# Fitting an antibody to the charged face of a STAS domain

How does a binder grip a surface where acids and bases sit among small hydrophobic patches? Each charge it covers loses water and needs a partner, while shallow beta strands offer few pockets to fill. That is the problem posed by this STAS domain-containing protein from Streptomyces.

Target sequence: MTTSTSPGQQLPLAISADDERVIVTFHGVLYSSMALALEEQLQDPRLSGSREWLFDMGAVERIDLVCAYALLRVAGAAAAPSVRVTHANRRVERTLHHAGLHAVATFDA

Starting antibody Fv: VH: QVQLVQSGAEVKKPGASVKVSCKASGYTFNHYGMHWVRQAPGQRPEWMGWIQTILGVTKYSQKFQDRVNLTRDTSASTVFMELINLRFEDTAIYYCIRMGEDAPWGQGTLVTVSS VL: EIVLTQSPLSLPVTLGQPASISCRSSQDLLFSGGNTYLNWFQQRPGQSPRRLIYKVSNRASGVPDRFSGSGSGTDFTLRISRVEAEDIGVYYCMQSRQRPYTFGQGTRLEIK

Structure prediction before any mutation:
Amino acid sequence: MTTSTSPGQQLPLAISADDERVIVTFHGVLYSSMALALEEQLQDPRLSGSREWLFDMGAVERIDLVCAYALLRVAGAAAAPSVRVTHANRRVERTLHHAGLHAVATFDA
Amino acid sequence: QVQLVQSGAEVKKPGASVKVSCKASGYTFNHYGMHWVRQAPGQRPEWMGWIQTILGVTKYSQKFQDRVNLTRDTSASTVFMELINLRFEDTAIYYCIRMGEDAPWGQGTLVTVSS
Amino acid sequence: EIVLTQSPLSLPVTLGQPASISCRSSQDLLFSGGNTYLNWFQQRPGQSPRRLIYKVSNRASGVPDRFSGSGSGTDFTLRISRVEAEDIGVYYCMQSRQRPYTFGQGTRLEIK
């Protein structure tokens, strides 16, 4: 079995500016194998240049716990701005909460 | 110089559909999503939805979510708005908007629904 | 959904005199990062809207300094210190705090 995530631009996410906020739009399933690449992609200067981040989870079916910890590390960095999670389904929200993301991010309904 | 150039005016019958294009230039297309707004004669603008250009993930206002479809062609730096099952009250000018700094609007596309 | 209410809806003014337009929001427009997402747009006859003010009080590029914005929470004001003939049009407040983005009813600025 040789299922691997291709490096770089293959992650199911994209970063968009929207006014003074940066939206990280996630899509599909975030597998454990993506966690390192996820942290690397979220070093994008557009994120560090903004005080307001939105993690849009509306198109996400599932996130593995290792990826949720990666988001916690990114959102919890000393320079991280206000982080908000939007539209997470119940399964996704539970995993993010289990990883502790609620300590550094605000969850919207 | 940022520009959003939209396709030309359309006249449609009730029940038909319309697809409006918006070609972006002068900025990094993939760094922004695109919003769509319409303005009926004499009325305030009304937000219809947004598309993330790389992934094609969309958000729609509840009013339009059953009739609007936003798509994009990243190789052409173009987004499209399709509205189906047109009604007389859909007569409006439709605008694309890139939100950010100057918040440019397209020039608008008049869609007239007439029998 | 956030409702924005403008007053007045029609604003006749004499050239060279000040003008003031109010916008009241049904909800606080402060976002969790400390920005208040209240915008002002100008729509001249036959044209697309143009952003004048963003984040309550910041003038967009190329906007004359006779335009200023103020306010906080749910109450906001656009001021024109000296109205010029080119200022004729409809002015909208708009919130980009949350989707769906919403506009006020508009204030039609007229000379005389």

All structures and binding outcomes here are computed, and none has been checked by experiment. Numbering is sequential along each chain, not an antibody scheme. Antibody residues are labelled heavy-chain or light-chain, and other numbered residues belong to the target. Each candidate is made from, and compared with, the parent, meaning the best design so far.

## The heavy-chain loop over Ala14 and Thr25

The first candidate has alanine in place of heavy-chain Ile54, which packs against Ala14. Predicted binding is improved, and this becomes the parent. The alanine only grazes Ala14, so contacts do not explain the gain, though a smaller side chain may let the loop settle more easily.

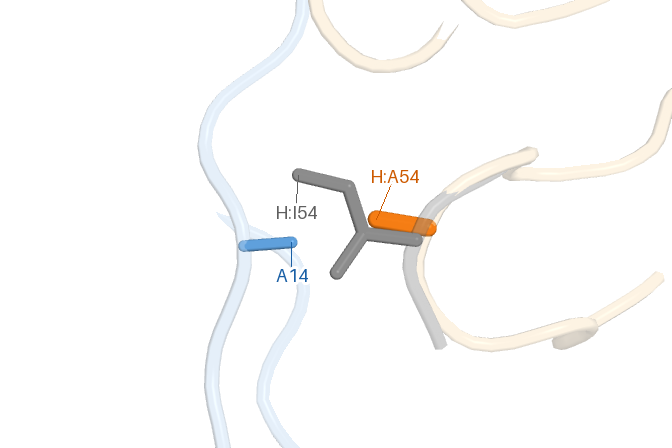
Alanine replacing heavy-chain Ile54 near Ala14, with the old side chain gray, the new one orange and target residues blue. Each close-up shows one of several predicted models, with close polar atoms joined by dashes; only those that persist from model to model count as bonds in the text.

Next comes aspartate in place of heavy-chain Gln52, which rests on Thr25. When it is introduced, the modelled complex is far weaker. Aspartate hydrogen-bonds to Ser16, but the pose shifts and the light chain loses hydrogen bonds to Glu52 and Arg84. A short, charged group seems a poor substitute for neutral packing here.

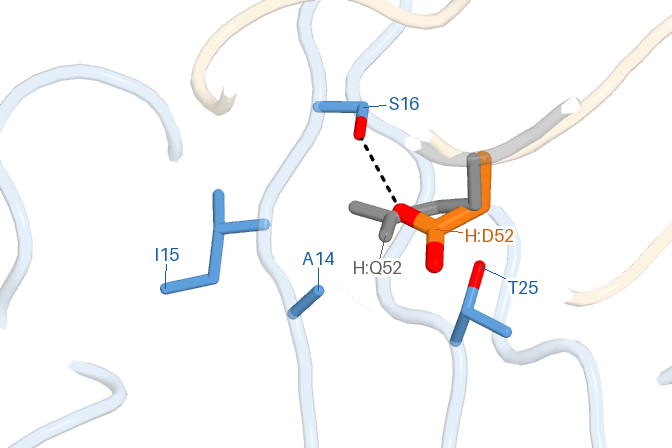
Aspartate replacing heavy-chain Gln52, with Ala14, Ser16 and Thr25.

## Around Arg84 and the acidic turn

This candidate has glycine in place of light-chain Ser32, which hydrogen-bonds to Ser82 and Arg84, and tryptophan in place of light-chain Arg97, which bonds to Arg21 through its backbone and lies near Arg84. Put simply, the pair is predicted to make the antibody stick more tightly, and both are carried forward. Glycine hardly reaches Ser82, while tryptophan keeps the backbone bond and packs against Arg84. Trading charge repulsion for an aromatic face plausibly helps, although neither mutation is tested alone.

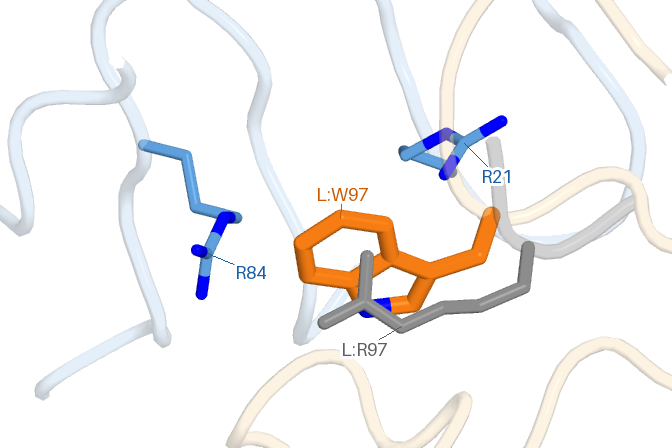
Tryptophan replacing light-chain Arg97, with Arg21 and Arg84.

Now arginine stands in place of heavy-chain Tyr32, which contacts Ala17, and asparagine in place of light-chain Tyr101, which hydrogen-bonds to Asp18 and Arg21. The predicted effect is much weaker binding. Arginine still packs on Ala17, but asparagine makes no lasting contact, probably lacking the reach to serve those charged partners.

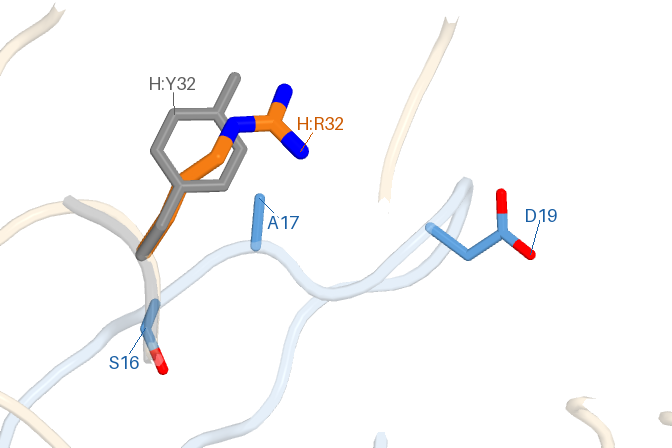
Arginine replacing heavy-chain Tyr32, with Ser16, Ala17 and Asp19.

Consider leucine in place of light-chain Tyr37, which packs against Arg21 and Glu52 and hydrogen-bonds to the latter. Computed binding is impaired. Leucine merely brushes Glu20 and Arg21, and light-chain Asn35 loses its backbone bond to Glu52. Tyrosine apparently suits this spot by offering both a ring and a hydroxyl.

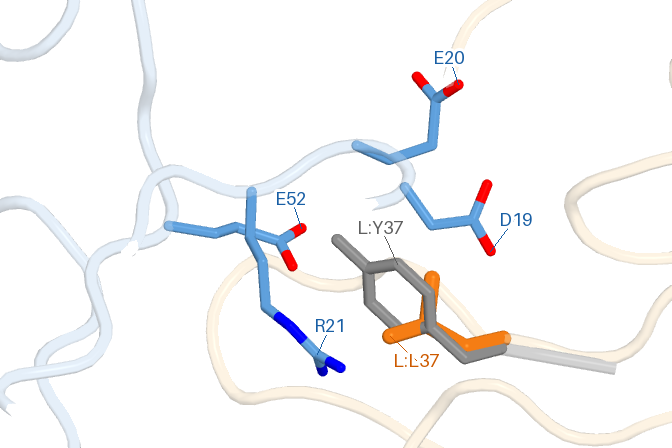
Leucine replacing light-chain Tyr37, with Asp19, Glu20, Arg21 and Glu52.

The next mutation is leucine in place of light-chain Phe31, which packs against Arg21, Glu52, Trp53 and Arg84 and bonds through its backbone to Ser82 and Arg84. The predicted complex is weaker. Leucine holds no steady contact, suggesting that hydrophobicity cannot replace a broad ring among these long, charged side chains.

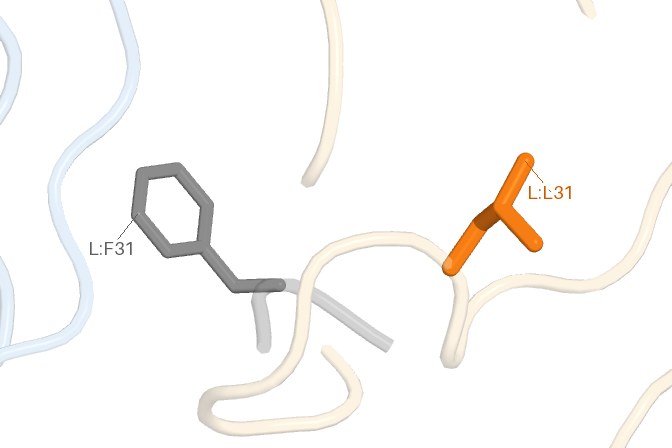
Leucine replacing light-chain Phe31, with the parent laid onto the new pose and no target residue near enough to draw.

## Across the strands and both antibody chains

Here phenylalanine is in place of heavy-chain Gln52, the partner of Thr25, and leucine in place of heavy-chain Met99, which packs against Asp18. Together they are expected to make the antibody stick far less tightly. No reliable pose emerges, so crowding by the ring is only a guess.

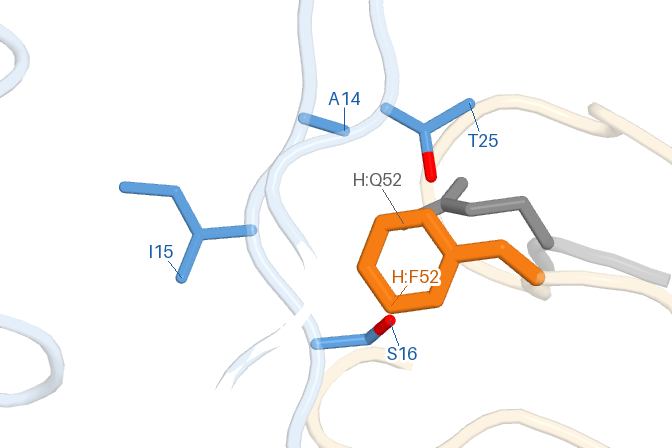
Phenylalanine replacing heavy-chain Gln52, laid onto the parent's pose, with Ala14, Ser16 and Thr25.

Another candidate has valine in place of light-chain Lys55, which forms a salt bridge with Glu20, and asparagine in place of light-chain Ser96, whose backbone bonds to Arg21. Predicted binding gets neither stronger nor weaker, so the parent stays. Valine scarcely meets Glu20, while asparagine keeps the backbone bond and adds a hydrogen bond to Asp19. The changes may cancel, or both may matter little.

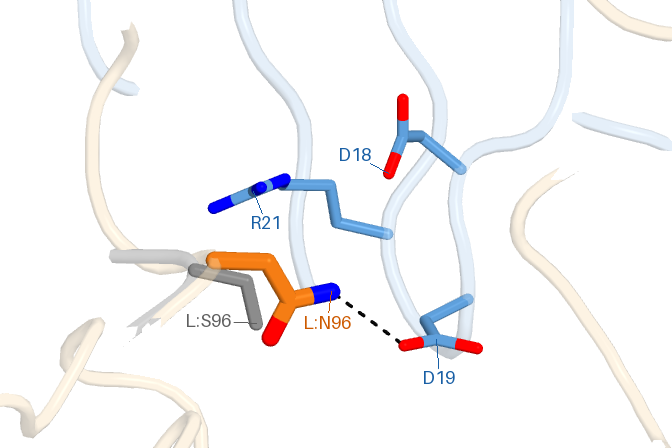
Asparagine replacing light-chain Ser96, with Asp18, Asp19 and Arg21.

Next, histidine goes in place of heavy-chain Tyr32, beside Ala17, and tryptophan in place of heavy-chain Leu55, which covers Leu13, Ala14, Thr25 and His27. Modelled binding is severely impaired. Histidine bonds to the Ala17 backbone, and tryptophan reaches Gln10 and bonds to the Leu13 backbone, but both it and heavy-chain Gln52 leave Thr25. Those new bonds apparently cannot repay the disturbed packing.

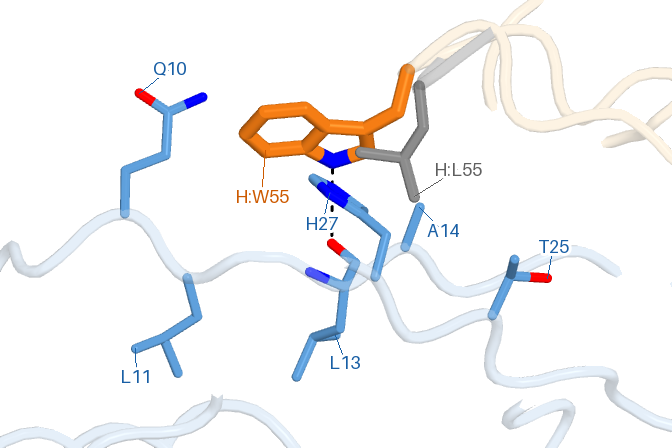
Tryptophan replacing heavy-chain Leu55, with Gln10, Leu13, Ala14, Thr25 and His27.

Phenylalanine in place of heavy-chain Gln52, over Thr25, is now paired with histidine in place of light-chain Phe31, which lies against Arg21 and Arg84. The predicted complex is far weaker. Its pose is too uncertain for contacts to reveal which mutation is responsible.

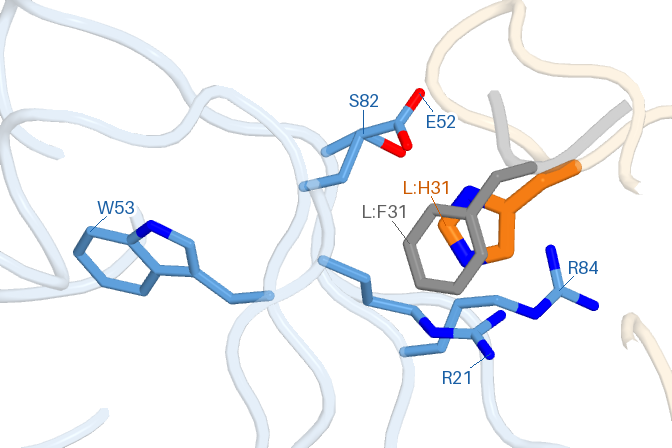
Histidine replacing light-chain Phe31, laid onto the parent's pose, with Arg21, Glu52, Trp53 and Arg84.

Take lysine in place of heavy-chain Leu55, on the patch around Leu13, with aspartate in place of light-chain Asn35, which hydrogen-bonds to Glu52. These are predicted to make the antibody stick much less tightly. The model finds no convincing pose. Either a charge on a hydrophobic patch or an acid facing another acid could be to blame.

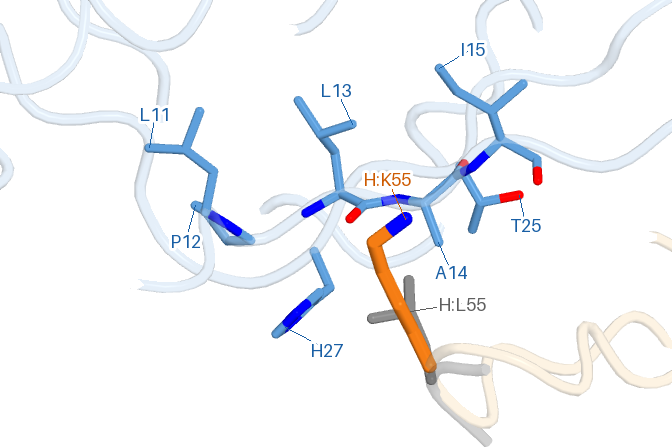
Lysine replacing heavy-chain Leu55, laid onto the parent's pose, with Leu13, Ala14, Thr25 and His27.

The following candidate puts glycine in place of heavy-chain Gln52, at Thr25, and lysine in place of light-chain Phe31, beside Arg21 and Arg84. The likely effect, as computed, is much weaker binding. Neither new residue keeps a stable contact. Glycine has no side chain to pack, and the two arginines may repel lysine.

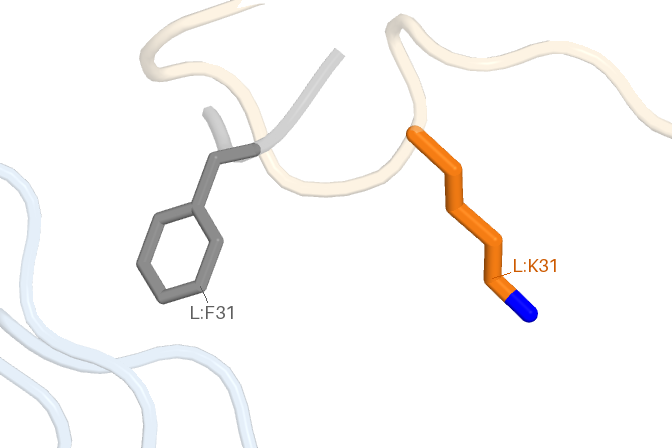
Lysine replacing light-chain Phe31, with the parent laid onto the new pose and no target residue near enough to draw.

Then comes isoleucine in place of light-chain Phe31, the ring against Arg21, Glu52, Trp53 and Arg84. Predicted binding is impaired. Like leucine, isoleucine fails to stay in touch with the target, reinforcing the inference that this position needs a flat aromatic surface.

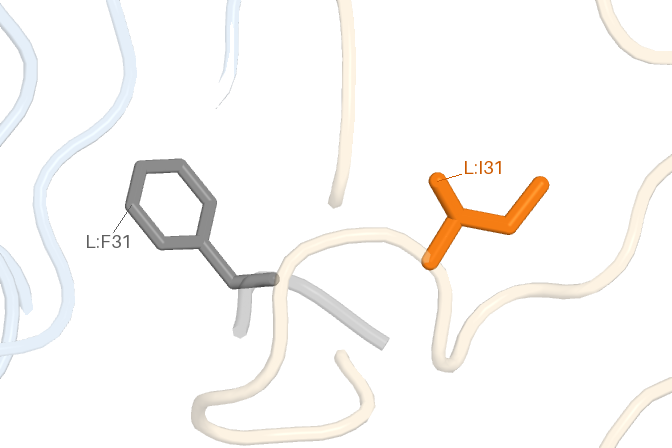
Isoleucine replacing light-chain Phe31, with the parent laid onto the new pose and no target residue near enough to draw.

## From Asp56 to the rim at Arg46

This candidate has histidine in place of heavy-chain Lys59, which in the parent packs against His87, and asparagine in place of light-chain Ser96, backbone-bonded to Arg21. The modelled complex is tighter, and both mutations enter the parent. Histidine packs against Asp56 and His87 and hydrogen-bonds to Asp56, while asparagine again bonds to Asp19 and Arg21. Giving both aspartates a partner may explain the gain, but the credit cannot be divided.

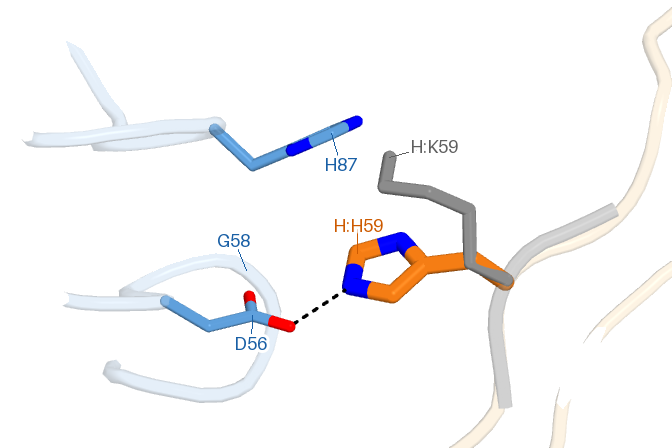
Histidine replacing heavy-chain Lys59, with Asp56, Gly58 and His87.

Now tyrosine is in place of heavy-chain His31, which contacts Arg46 and bonds backbone to backbone with Ala17, and phenylalanine in place of heavy-chain Gln52, on Thr25. The antibody is predicted to stick far less tightly. Tyrosine keeps the backbone bond but leaves Arg46. Phenylalanine covers Ala14, Ser16 and Thr25, yet neighbouring contacts with Leu13 and Ile23 vanish, hinting that its bulk displaces the loop.

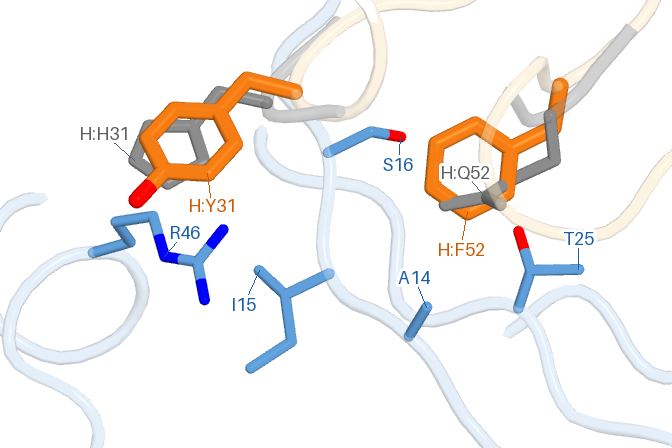
Tyrosine replacing heavy-chain His31 and phenylalanine replacing heavy-chain Gln52, with Ala14, Ser16, Thr25 and Arg46.

Another pairing puts tryptophan in place of light-chain Phe31, now against Arg21, Glu52, Ser82 and Arg84, and glutamate in place of light-chain Asn39, which grazes Asp19. Predicted binding is about unchanged, and the parent stays. Tryptophan extends the packing to Trp53 and Leu54, but glutamate sits near Asp19, whose salt bridge with light-chain Arg51 disappears. Extra packing may be offsetting repulsion.

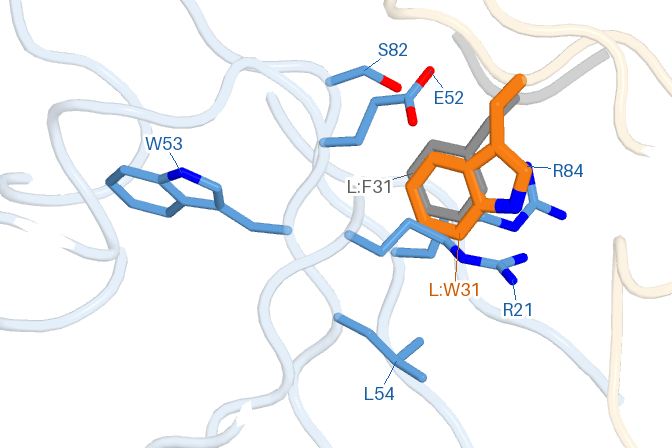
Tryptophan replacing light-chain Phe31, with Arg21, Glu52, Trp53, Leu54, Ser82 and Arg84.

Consider phenylalanine in place of heavy-chain His31, which meets Ala17 and Arg46, with asparagine in place of heavy-chain Tyr32, which packs on Ala17. Computed binding is impaired. Phenylalanine preserves both contacts, while asparagine exchanges packing for a bond to the Ala17 backbone. The lost tyrosine ring may be the cost, though the two mutations are not separated.

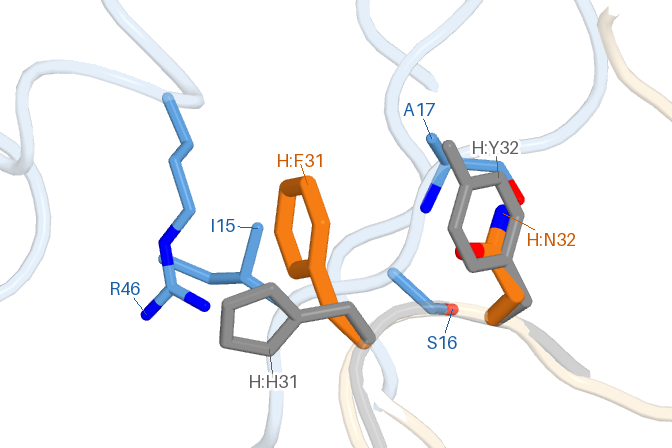
Phenylalanine replacing heavy-chain His31 and asparagine replacing heavy-chain Tyr32, with Ser16, Ala17 and Arg46.

## What this surface asks of a binder

The best design carries heavy-chain Ala54 and His59 with light-chain Gly32, Asn96 and Trp97. It has a confidently modelled interface and is predicted to bind far better than the starting antibody.

Final sequence: VH: QVQLVQSGAEVKKPGASVKVSCKASGYTFNHYGMHWVRQAPGQRPEWMGWIQTALGVTHYSQKFQDRVNLTRDTSASTVFMELINLRFEDTAIYYCIRMGEDAPWGQGTLVTVSS VL: EIVLTQSPLSLPVTLGQPASISCRSSQDLLFGGGNTYLNWFQQRPGQSPRRLIYKVSNRASGVPDRFSGSGSGTDFTLRISRVEAEDIGVYYCMQNWQRPYTFGQGTRLEIK

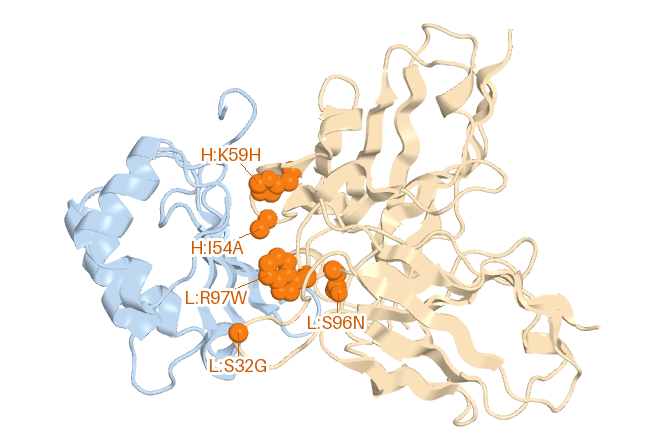
The final complex, with the target pale blue, the antibody pale orange and mutated side chains as orange spheres.

Around Arg21, Glu52 and Arg84, the predictions favor broad aromatic side chains: light-chain Phe31, Tyr37 and probably Trp97. The target's acids appear to want hydrogen-bond donors, with light-chain Tyr101 at Asp18, light-chain Asn96 at Asp19, light-chain Asn35 at Glu52 and heavy-chain His59 at Asp56. Over Ala14 and Thr25, they favor modest, neutral side chains, namely heavy-chain Gln52, Ala54 and Leu55. Every candidate that alters heavy-chain Tyr32 also fares worse, though always with a second mutation.

The predictions argue against aliphatic replacements for the rings of light-chain Phe31 and Tyr37 and, less directly, against like charges facing each other. They also disfavor added bulk or charge over Thr25, even when it brings a new hydrogen bond.